# Editing a minibinder against 6-carboxy-5,6,7,8-tetrahydropterin synthase

The target was bacterial 6-carboxy-5,6,7,8-tetrahydropterin synthase.

Target sequence: MYLVKIRMQFAAAHRLCREDLSDEENFAIYGKCANPNGHGHNYDLEVAVEGELDPATGMVVNFYDLQRVVEEHIFNKVDHKNLNKDVDFLHGVIPTAENLARCFWEVLEPHVRPARLFSITVAEGEANVVTYFGPRNRTGVSNGE

Starting binder sequence: GYKIEEVELSIRYDKIEKEYVVFLFIVQKKGDTNNVFEVEVFVKDFDKAYKVYLELLKQIEEQ

In silico complex, binder last:
């Protein structure tokens, strides 16, 4: 069994808002994050994949190949972008750290085979860190709420 | 391109799990930030651990 992680940083702007609400209503829910002009963060992204070691060869997923997959499908699409406007797979998605982690998982999942995604971690600065382990119906589901 | 700043590649034995762990850690410079790679491989047999070590070394050199 193997575990391979890549960590990288990107910078992006976003606004937390519901488009069906007024600016005043959004400010009440999201505070300063609902500023109509948006705001920027440095994000830390960690992608972890796992897999079974090839018993005949000892082959492990190539970590440079993982790097290329993450860059092509995530990093190059989000870095120095507006997450509300410039990223096609986030259309209609409020760009919270939680939603980013879920969306990054969904985009990356078909591209990491024969490895499997283990986790996606998105951190906005030091205080807002989210780790997503995939759909809740997977084996070994925690009862964490 | 990318420039490697740090590399650690090692084999250790975990007495509790009774298995070898091949560990790779790389810091790669990327403009004004760094990418970090971490690899862990768990095997019961030292000969297989050594093969994994050589495979990871080969991957490092492929950059």
């Amino acid at each position: 069994m193997y575990l391979v992680k890549i960590r990288m940083q990107f910078a992006a702007a976003h606004r937390l808002c519901r488009e069906d609400l007024s600016d005043e209503e959004n400010f009440a829910i999201y505070g300063k994050c609902a500023n109509p002009n948006g705001h920027g963060h440095n994000y830390d992204l960690e992608v972890a994949v796992e897999g079974e070691l090839d018993p005949a060869t000892g082959m492990v997923v190539n970590f440079y190949d993982l790097q290329r997959v993450v860059e092509e499908h995530i990093f190059n699409k989000v870095d120095h972008k507006n997450l509300n406007k410039d990223v096609d797979f986030l259309h209609g998605v409020i760009p919270t750290a939680e939603n980013l982690a879920r969306c990054f998982w969904e985009v990356l999942e078909p591209h990491v085979r024969p490895a499997r995604l283990f986790s996606i971690t998105v951190a906005e600065g030091e205080a807002n860190v989210v780790t997503y382990f995939g759909p809740r119906n997977r084996t070994g589901v925690s009862n964490g709420e | 391109g990318y420039k490697i700043e740090e590399v650690e590649l090692s084999i250790r034995y975990d007495k509790i799990e009774k298995e070898y762990v091949v560990f790779l850690f790389i810091v790669q410079k990327k403009g004004d930030t760094n990418n970090v790679f971490e690899v862990e491989v768990f095997v019961k047999d030292f000969d297989k651990a050594y093969k994994v070590y050589l495979e990871l070394l080969k991957q490092i050199e492929e950059q």

Nothing here was measured in an experiment: the structures and binding outcomes are all computational predictions.

## 1. Lys30Trp, Val41Met, Ile60Gln

In the starting binder, the first parent sequence, Lys30 formed a salt bridge with target Glu71 and lay against Phe75. Binder Val41 met target Tyr2 and Leu53, while Ile60 grazed target Phe63 and Tyr64. With Lys30Trp, Val41Met and Ile60Gln, predicted binding dropped sharply. The variant could not be placed reliably on the target. Losing the charge pair or crowding Leu53 may have contributed, but no single edit could be blamed.

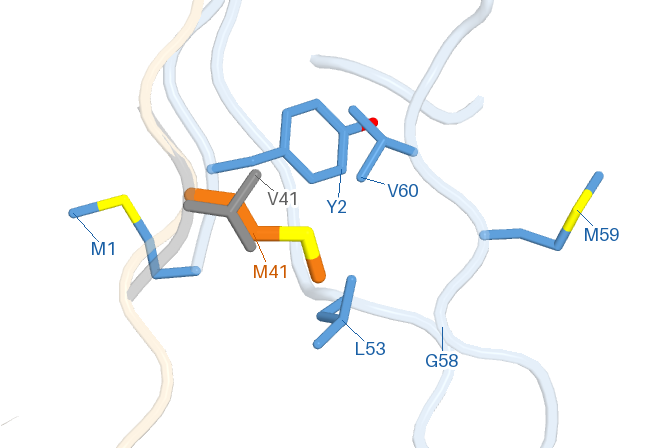
Val41Met overlaid on the parent's pose near target Tyr2 and Leu53, with the old side chain gray, the new one orange and target residues blue. In every panel, a dashed line is a polar contact in that particular model; some don't hold up in repeat predictions, and the text doesn't count them.

## 2. Lys30Asp

Lys30Asp reversed the charge of the binder residue facing target Glu71 and Phe75. The modelled outcome was a loss of binding. Asp30 kept no lasting contact with the target, probably because aspartate is repelled by glutamate and lacks lysine's long hydrocarbon stem to lay against an aromatic ring.

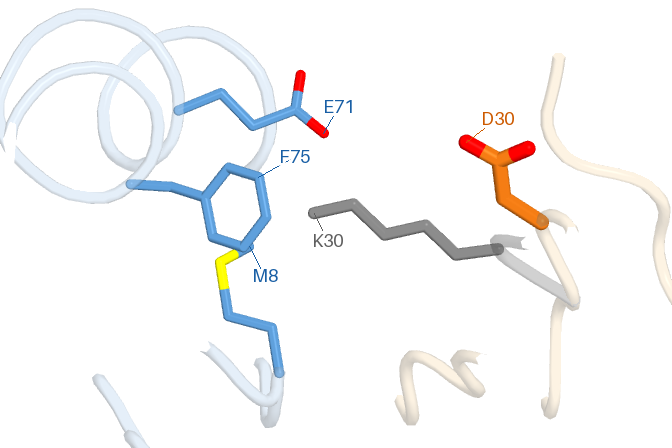
Lys30Asp beside target Met8, Glu71 and Phe75.

## 3. Glu62Ser

Glu62Ser shortened a side chain on the binder's helix that hydrogen-bonded to target Asn62. Relative to the parent sequence, the predicted association was essentially unaltered, and the edit was not kept. Ser62 only brushed target Tyr64, and binder Tyr2 stopped packing against target Gln67. The hydrogen bond was apparently worth little, as is common where water can substitute for a polar partner.

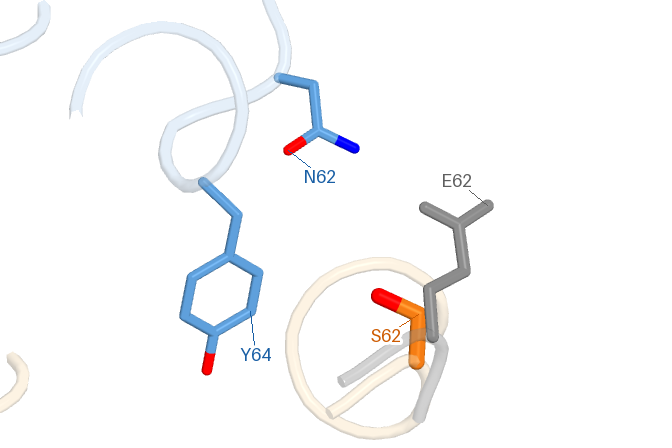
Glu62Ser with target Asn62 and Tyr64.

## 4. Phe25Tyr, Gln28Thr, Asn35His

Binder Gln28 hydrogen-bonded to target Gln67. Phe25 skimmed target Arg7, and Asn35 lightly touched target Arg7, Met8, Gln67 and Glu71. The variant carrying Phe25Tyr, Gln28Thr and Asn35His was predicted to bind much less strongly. Tyr25 and Thr28 preserved the old contacts, and His35 settled against target Met8 and Phe75. Farther away, binder Val52 left target Gly58, and Gln59 lost its hydrogen bond to the backbone of target Val60. The helix may have loosened, since the local contacts did not explain the loss.

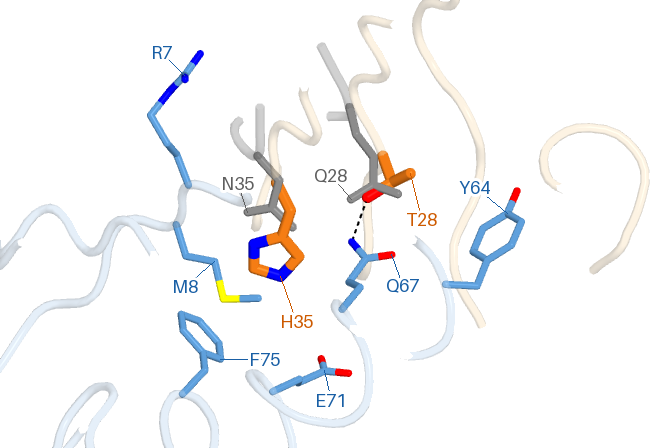
Asn35His and Gln28Thr among target residues including Met8, Gln67 and Phe75.

## 5. Ile60Lys

Ile60Lys put a charge where the binder's helix made glancing contact with target Phe63 and Tyr64. Computed binding fell. Lys60 touched the same rings just as lightly, so the contacts offered no clear reason. A charged group may simply have been a poor neighbor for this aromatic patch.

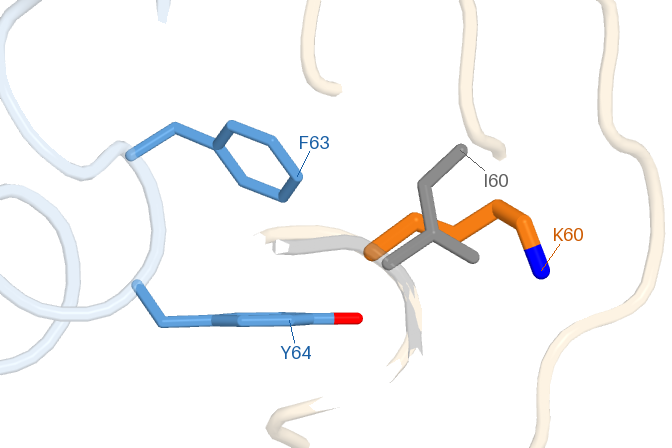
Ile60Lys next to target Phe63 and Tyr64.

## 6. Tyr2Arg, Lys30Leu, Glu55Ile

Binder Tyr2 rested on target Gln67 and hydrogen-bonded to Glu71. Lys30 engaged target Glu71 and Phe75, and Glu55 leaned on target Met59. The predicted result of Tyr2Arg, Lys30Leu and Glu55Ile was a large loss. No dependable arrangement of the complex emerged. Removing the binder's polar partners for Glu71 was one plausible cause, although the edits were not separated.

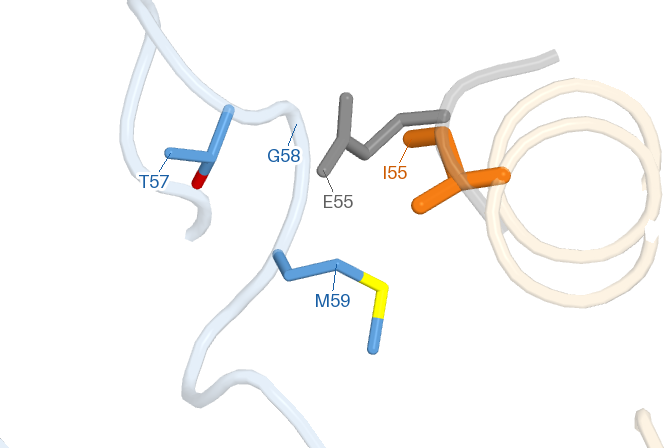
Glu55Ile near target Thr57, Gly58 and Met59.

## 7. Lys30Arg, Glu40Trp, Glu55Gln

Lys30Arg retained the positive charge facing target Glu71 and Phe75. Glu40Trp enlarged a residue on the binder's third strand that paired through its backbone with target Leu3, and Glu55Gln neutralized the residue against target Met59. Together they strengthened the predicted association, and this variant became the parent sequence.

Arg30 stayed on Phe75 without the salt bridge. Trp40 kept the backbone pairing and laid its ring against Leu3, while Gln55 held on to Met59 and added a hydrogen bond to the backbone of target Val60. Binder Val41 lost target Tyr2, and Val52 lost target Gly58. Extra nonpolar burial and the new hydrogen bond may have outweighed those losses, but the credit belonged to the edits as a group.

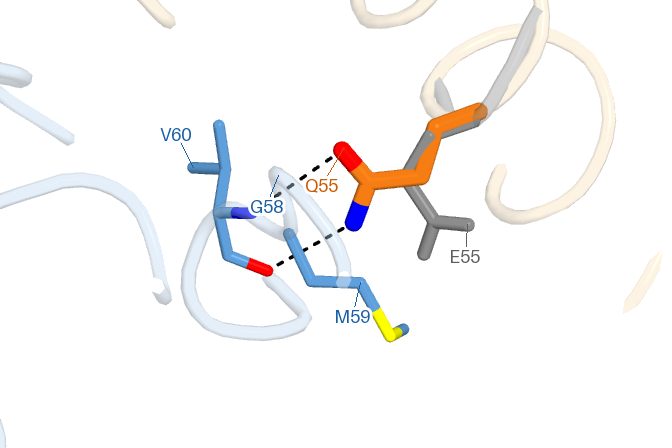
Glu55Gln alongside target Gly58, Met59 and Val60.

## 8. Gln28Phe

Gln28Phe replaced the binder amide that hydrogen-bonded to target Gln67 with an aromatic ring. The variant was expected to bind less strongly than the new parent sequence. Phe28 packed against target Phe63 and Tyr64, and binder Asn35 took up a hydrogen bond to Gln67, but binder Phe37 lost Tyr64. The added ring may have competed for a surface that was already well covered.

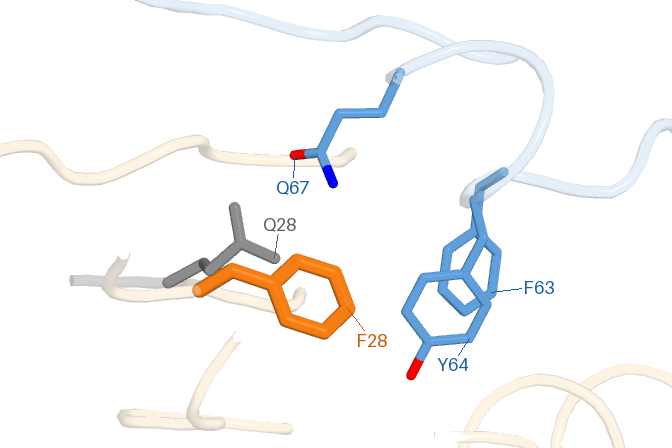
Gln28Phe with target Phe63, Tyr64 and Gln67.

## 9. Phe25Gln

Phe25Gln changed a residue on the binder's second strand that only just reached target Arg7. Binding declined in the model. Gln25 had the same faint contact, while binder Val41 lost its packing against target Val60. The effect was probably indirect, with the ring perhaps supporting the binder's own sheet.

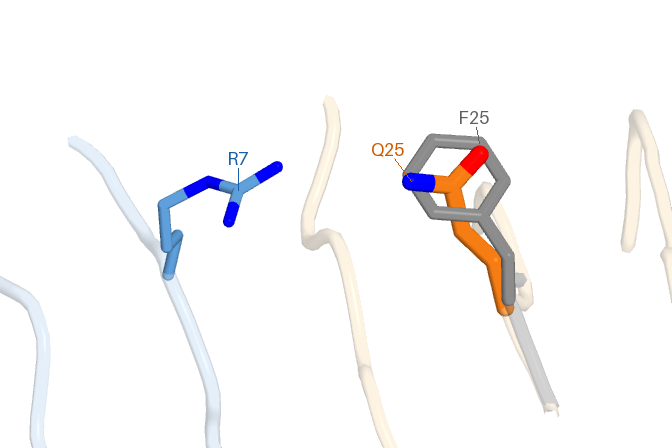
Phe25Gln near target Arg7.

## 10. Ile11Leu, Val41Lys, Phe42Pro

Binder Ile11 had no persistent target contact, whereas Val41 nestled against target Leu53 and Val60. Phe42 both packed against target Met1 and paired with its backbone. The computed outcome of Ile11Leu, Val41Lys and Phe42Pro was a severe loss of binding.

Leu11 stayed out of the interface, Lys41 moved to target Tyr2, and Pro42 let go of the target. Binder Trp40 lost its backbone bond to target Leu3, and the helix contacts shifted around target Val60. Proline has no backbone NH to donate and lysine is costly to bury, so this end of the strand pairing probably frayed.

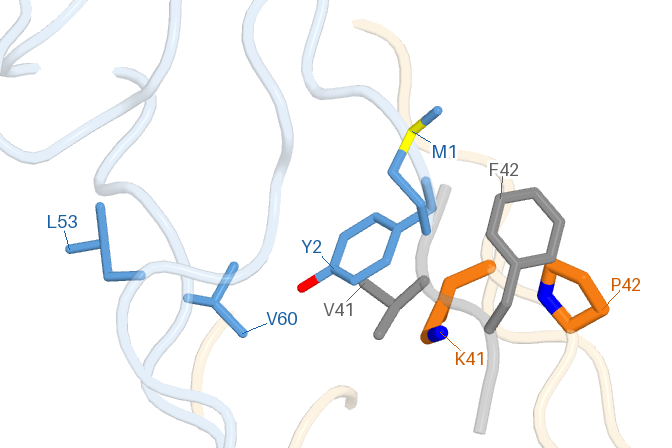
Val41Lys and Phe42Pro with target Met1, Tyr2, Leu53 and Val60.

## 11. Glu38Ile

Binder Glu38 paired with the backbone of target Lys5 and formed a salt bridge with Arg7. Relative to the parent sequence, Glu38Ile weakened the predicted association. Ile38 kept only the backbone bond. Binder Trp40 gained packing against Lys5, and Val41 traded target Val60 for target Tyr2. Because isoleucine suits a strand well, the missing negative charge was the likeliest cause.

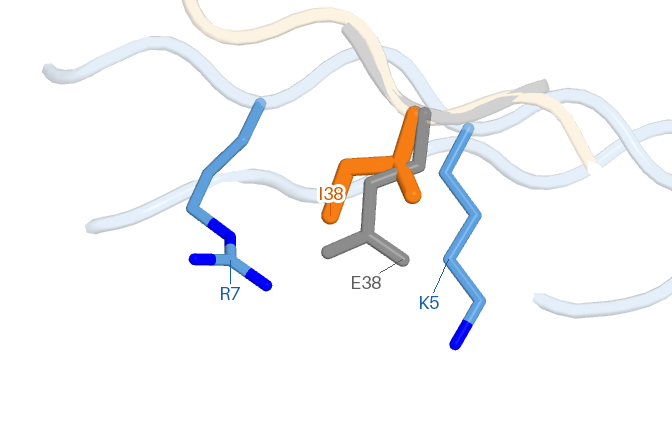
Glu38Ile opposite target Lys5 and Arg7.

## 12. Gln28Glu, Arg30Asp, Glu38Gln

Gln28Glu, Arg30Asp and Glu38Gln altered the charges of the binder side chains that met target Gln67, Phe75 and Arg7, respectively. The variant was predicted to bind less tightly. Glu28 switched to target Tyr64, Asp30 fell out of contact, and Gln38 kept its backbone bond but no salt bridge. Among other shifts, binder Tyr2 lost its hydrogen bond to target Glu71. The result agreed with variants 2 and 11, although each edit's share remained unknown.

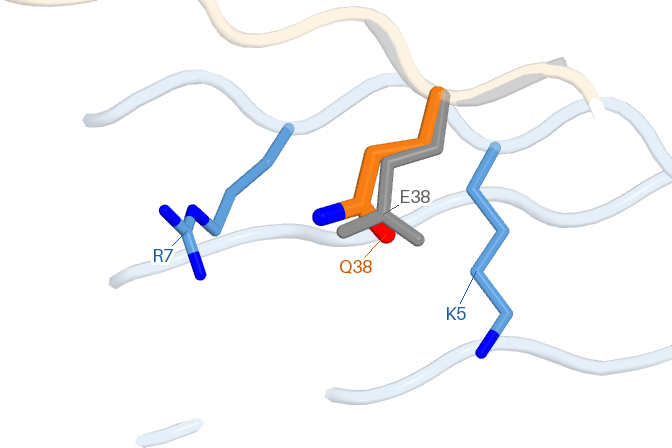
Glu38Gln beside target Lys5 and Arg7.

## 13. Val36Leu, Phe42Asp, Gln59Glu

Binder Val36 and Phe42 held opposite ends of the strand pairing, at target Arg7 and Met1. Gln59 lay against target Asn62 and Phe63 and hydrogen-bonded to the backbones of Val60 and Phe63. With Val36Leu, Phe42Asp and Gln59Glu, modelled binding fell steeply. The binder's position became too uncertain for contacts to be read. Glutamate cannot donate a hydrogen bond as glutamine does, and aspartate is a poor strand former, so either could have contributed.

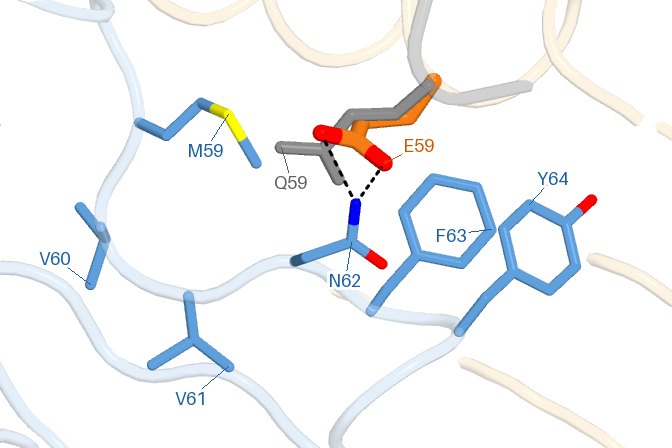
Gln59Glu against the target stretch from Met59 to Tyr64.

## 14. Ile60Trp

In this parent sequence, binder Ile60 hydrogen-bonded through its backbone to target Tyr64. The predicted effect of Ile60Trp was a loss of binding. Trp60 preserved that bond but added no packing, and binder Phe37 lost contact with Tyr64. As in variant 8, a large ring may have disturbed the fit around that tyrosine.

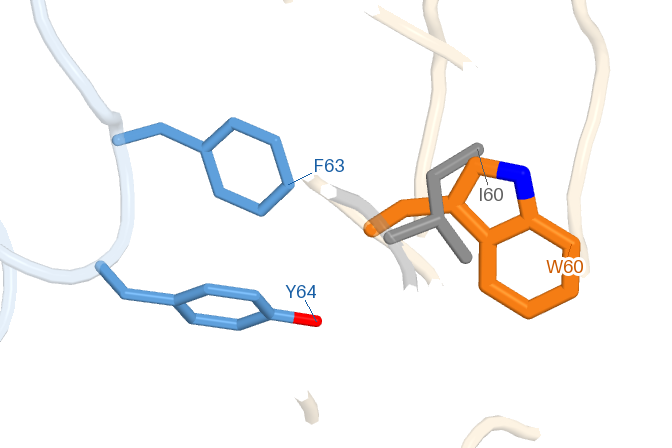
Ile60Trp near target Phe63 and Tyr64.

## 15. Gln28Tyr, Thr33Asp, Glu38Val

Binder Gln28 bonded to target Gln67, Thr33 rested on target Gln9, and Glu38 engaged target Lys5 and Arg7. Compared with the parent sequence, Gln28Tyr, Thr33Asp and Glu38Val greatly weakened the computed association. There was no trustworthy placement to inspect. An aromatic residue at 28 and a nonpolar one at 38 had each been unfavorable alone, so similar penalties may have combined here.

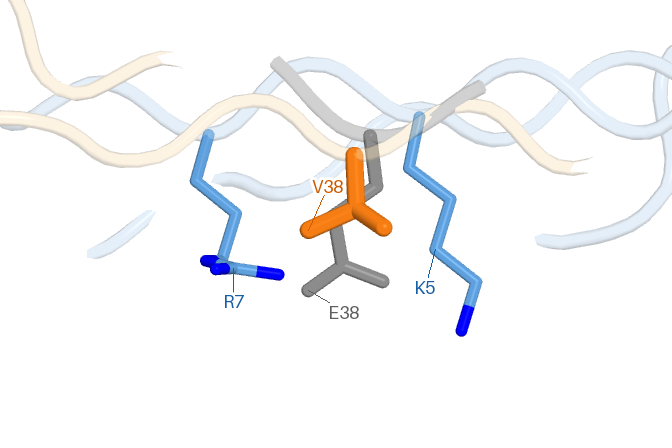
Glu38Val superimposed on the parent's pose, with target Lys5 and Arg7.

## 16. Phe37Ile

Phe37Ile trimmed a residue on the binder's third strand that touched target Ile6, Phe63, Tyr64 and Gln67. The variant was predicted to bind more strongly and became the parent sequence.

Ile37 kept all those partners except Gln67. Binder Val39 now reached target Phe63, and Leu56 closed onto target Val60 and Phe63. In exchange, binder Val41 and Gln59 lost their contacts with Val60, and Glu62 lost its bond to target Asn62. A smaller, β-branched side chain probably suited the strand and let its neighbors gather more closely around Phe63.

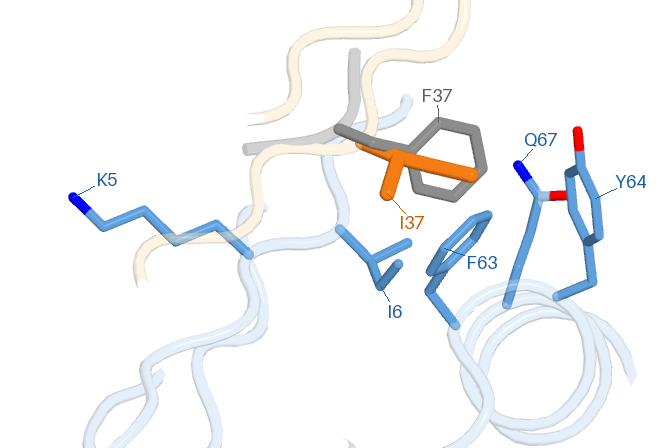
Phe37Ile among target Lys5, Ile6, Phe63, Tyr64 and Gln67.

## 17. Ile4Glu, Gln59Ile, Ile60Gln

Binder Ile4 grazed target Tyr64, to which Ile60 offered a backbone hydrogen bond. Gln59 packed against target Asn62 and Phe63 and bonded to the latter's backbone. With Ile4Glu, Gln59Ile and Ile60Gln, predicted binding held roughly steady, and the parent sequence was retained.

Glu4 made no stable contact, Ile59 covered target Asn62, Phe63 and Tyr64, and Gln60 merely skimmed the aromatic rings. Binder Glu5 and Ile26 gained contact with Tyr64, while binder Tyr2 lost packing and Gln55 lost a bond to target Thr57. The gains and losses plausibly cancelled.

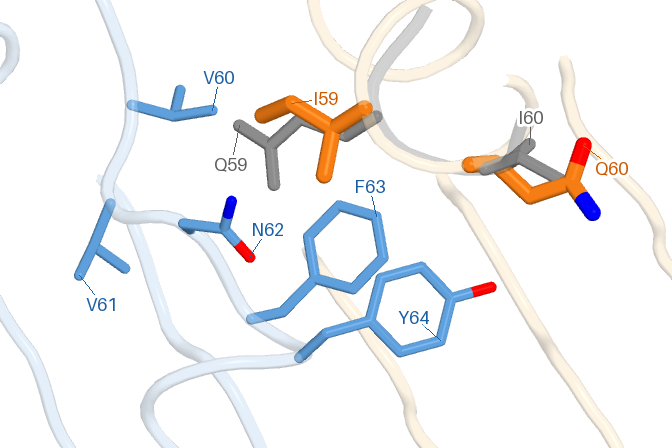
Gln59Ile and Ile60Gln along target Val60 to Tyr64.

## 18. Arg30Ala, Glu38Gln, Leu56Asp

Binder Arg30 lay on target Phe75, Glu38 paired with target Lys5 and Arg7, and Leu56 sat against target Val60 and Phe63. The modelled outcome of Arg30Ala, Glu38Gln and Leu56Asp was a heavy loss of binding. No bound arrangement could be assigned with confidence. A charge facing the nonpolar patch was a reasonable suspect, but the other edits also removed groups that had appeared useful.

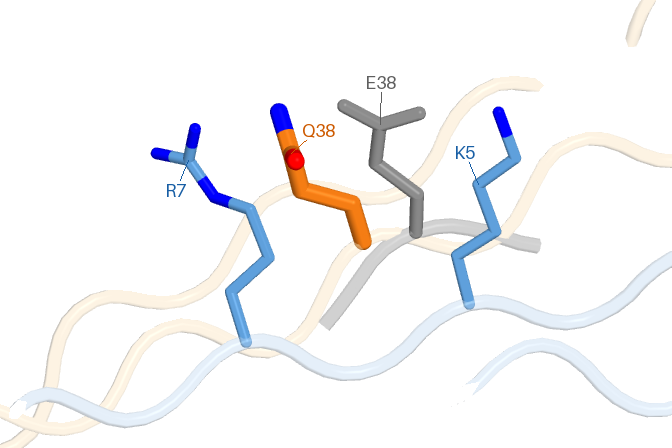
Glu38Gln with target Lys5 and Arg7.

## What this target wants from a binder

The best design was variant 16, carrying Lys30Arg, Phe37Ile, Glu40Trp and Glu55Gln. It was predicted to bind far better than the starting sequence, with a confidently modelled interface.

Final binder sequence: GYKIEEVELSIRYDKIEKEYVVFLFIVQKRGDTNNVIEVWVFVKDFDKAYKVYLQLLKQIEEQ

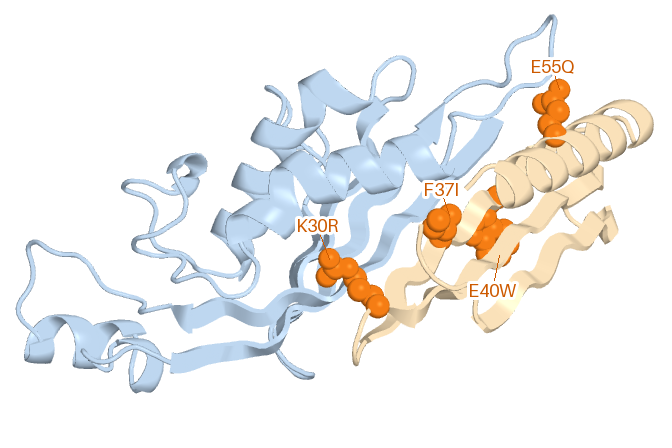
The final complex, with the target pale blue, the binder pale orange and side chains that differ from the start as orange spheres.

The predictions favored a binder that extended the target's sheet, with positions 36, 38, 40 and 42 pairing through their backbones with target Arg7, Lys5, Leu3 and Met1. Along that strand they preferred glutamate at 38, facing Arg7, and compact isoleucine at 37. Nonpolar binder residues 24, 26, 37, 39 and 56 surrounded target Phe63, while Val41 and Val52 covered target Leu53.

Around that core, the predictions favored glutamine at 28 for target Gln67 and a long, positive side chain at 30 over target Phe75. Tryptophan at 40 and glutamine at 55 were supported only in combination with Arg30, and position 62 tolerated serine.

They disfavored aspartate at 30, a neutral residue at 38, an aromatic ring at 28, lysine or tryptophan at 60, and glutamine at 25. Proline in the pairing strand and charges at 41 or 56 also looked worth avoiding, although that evidence came only from combined edits.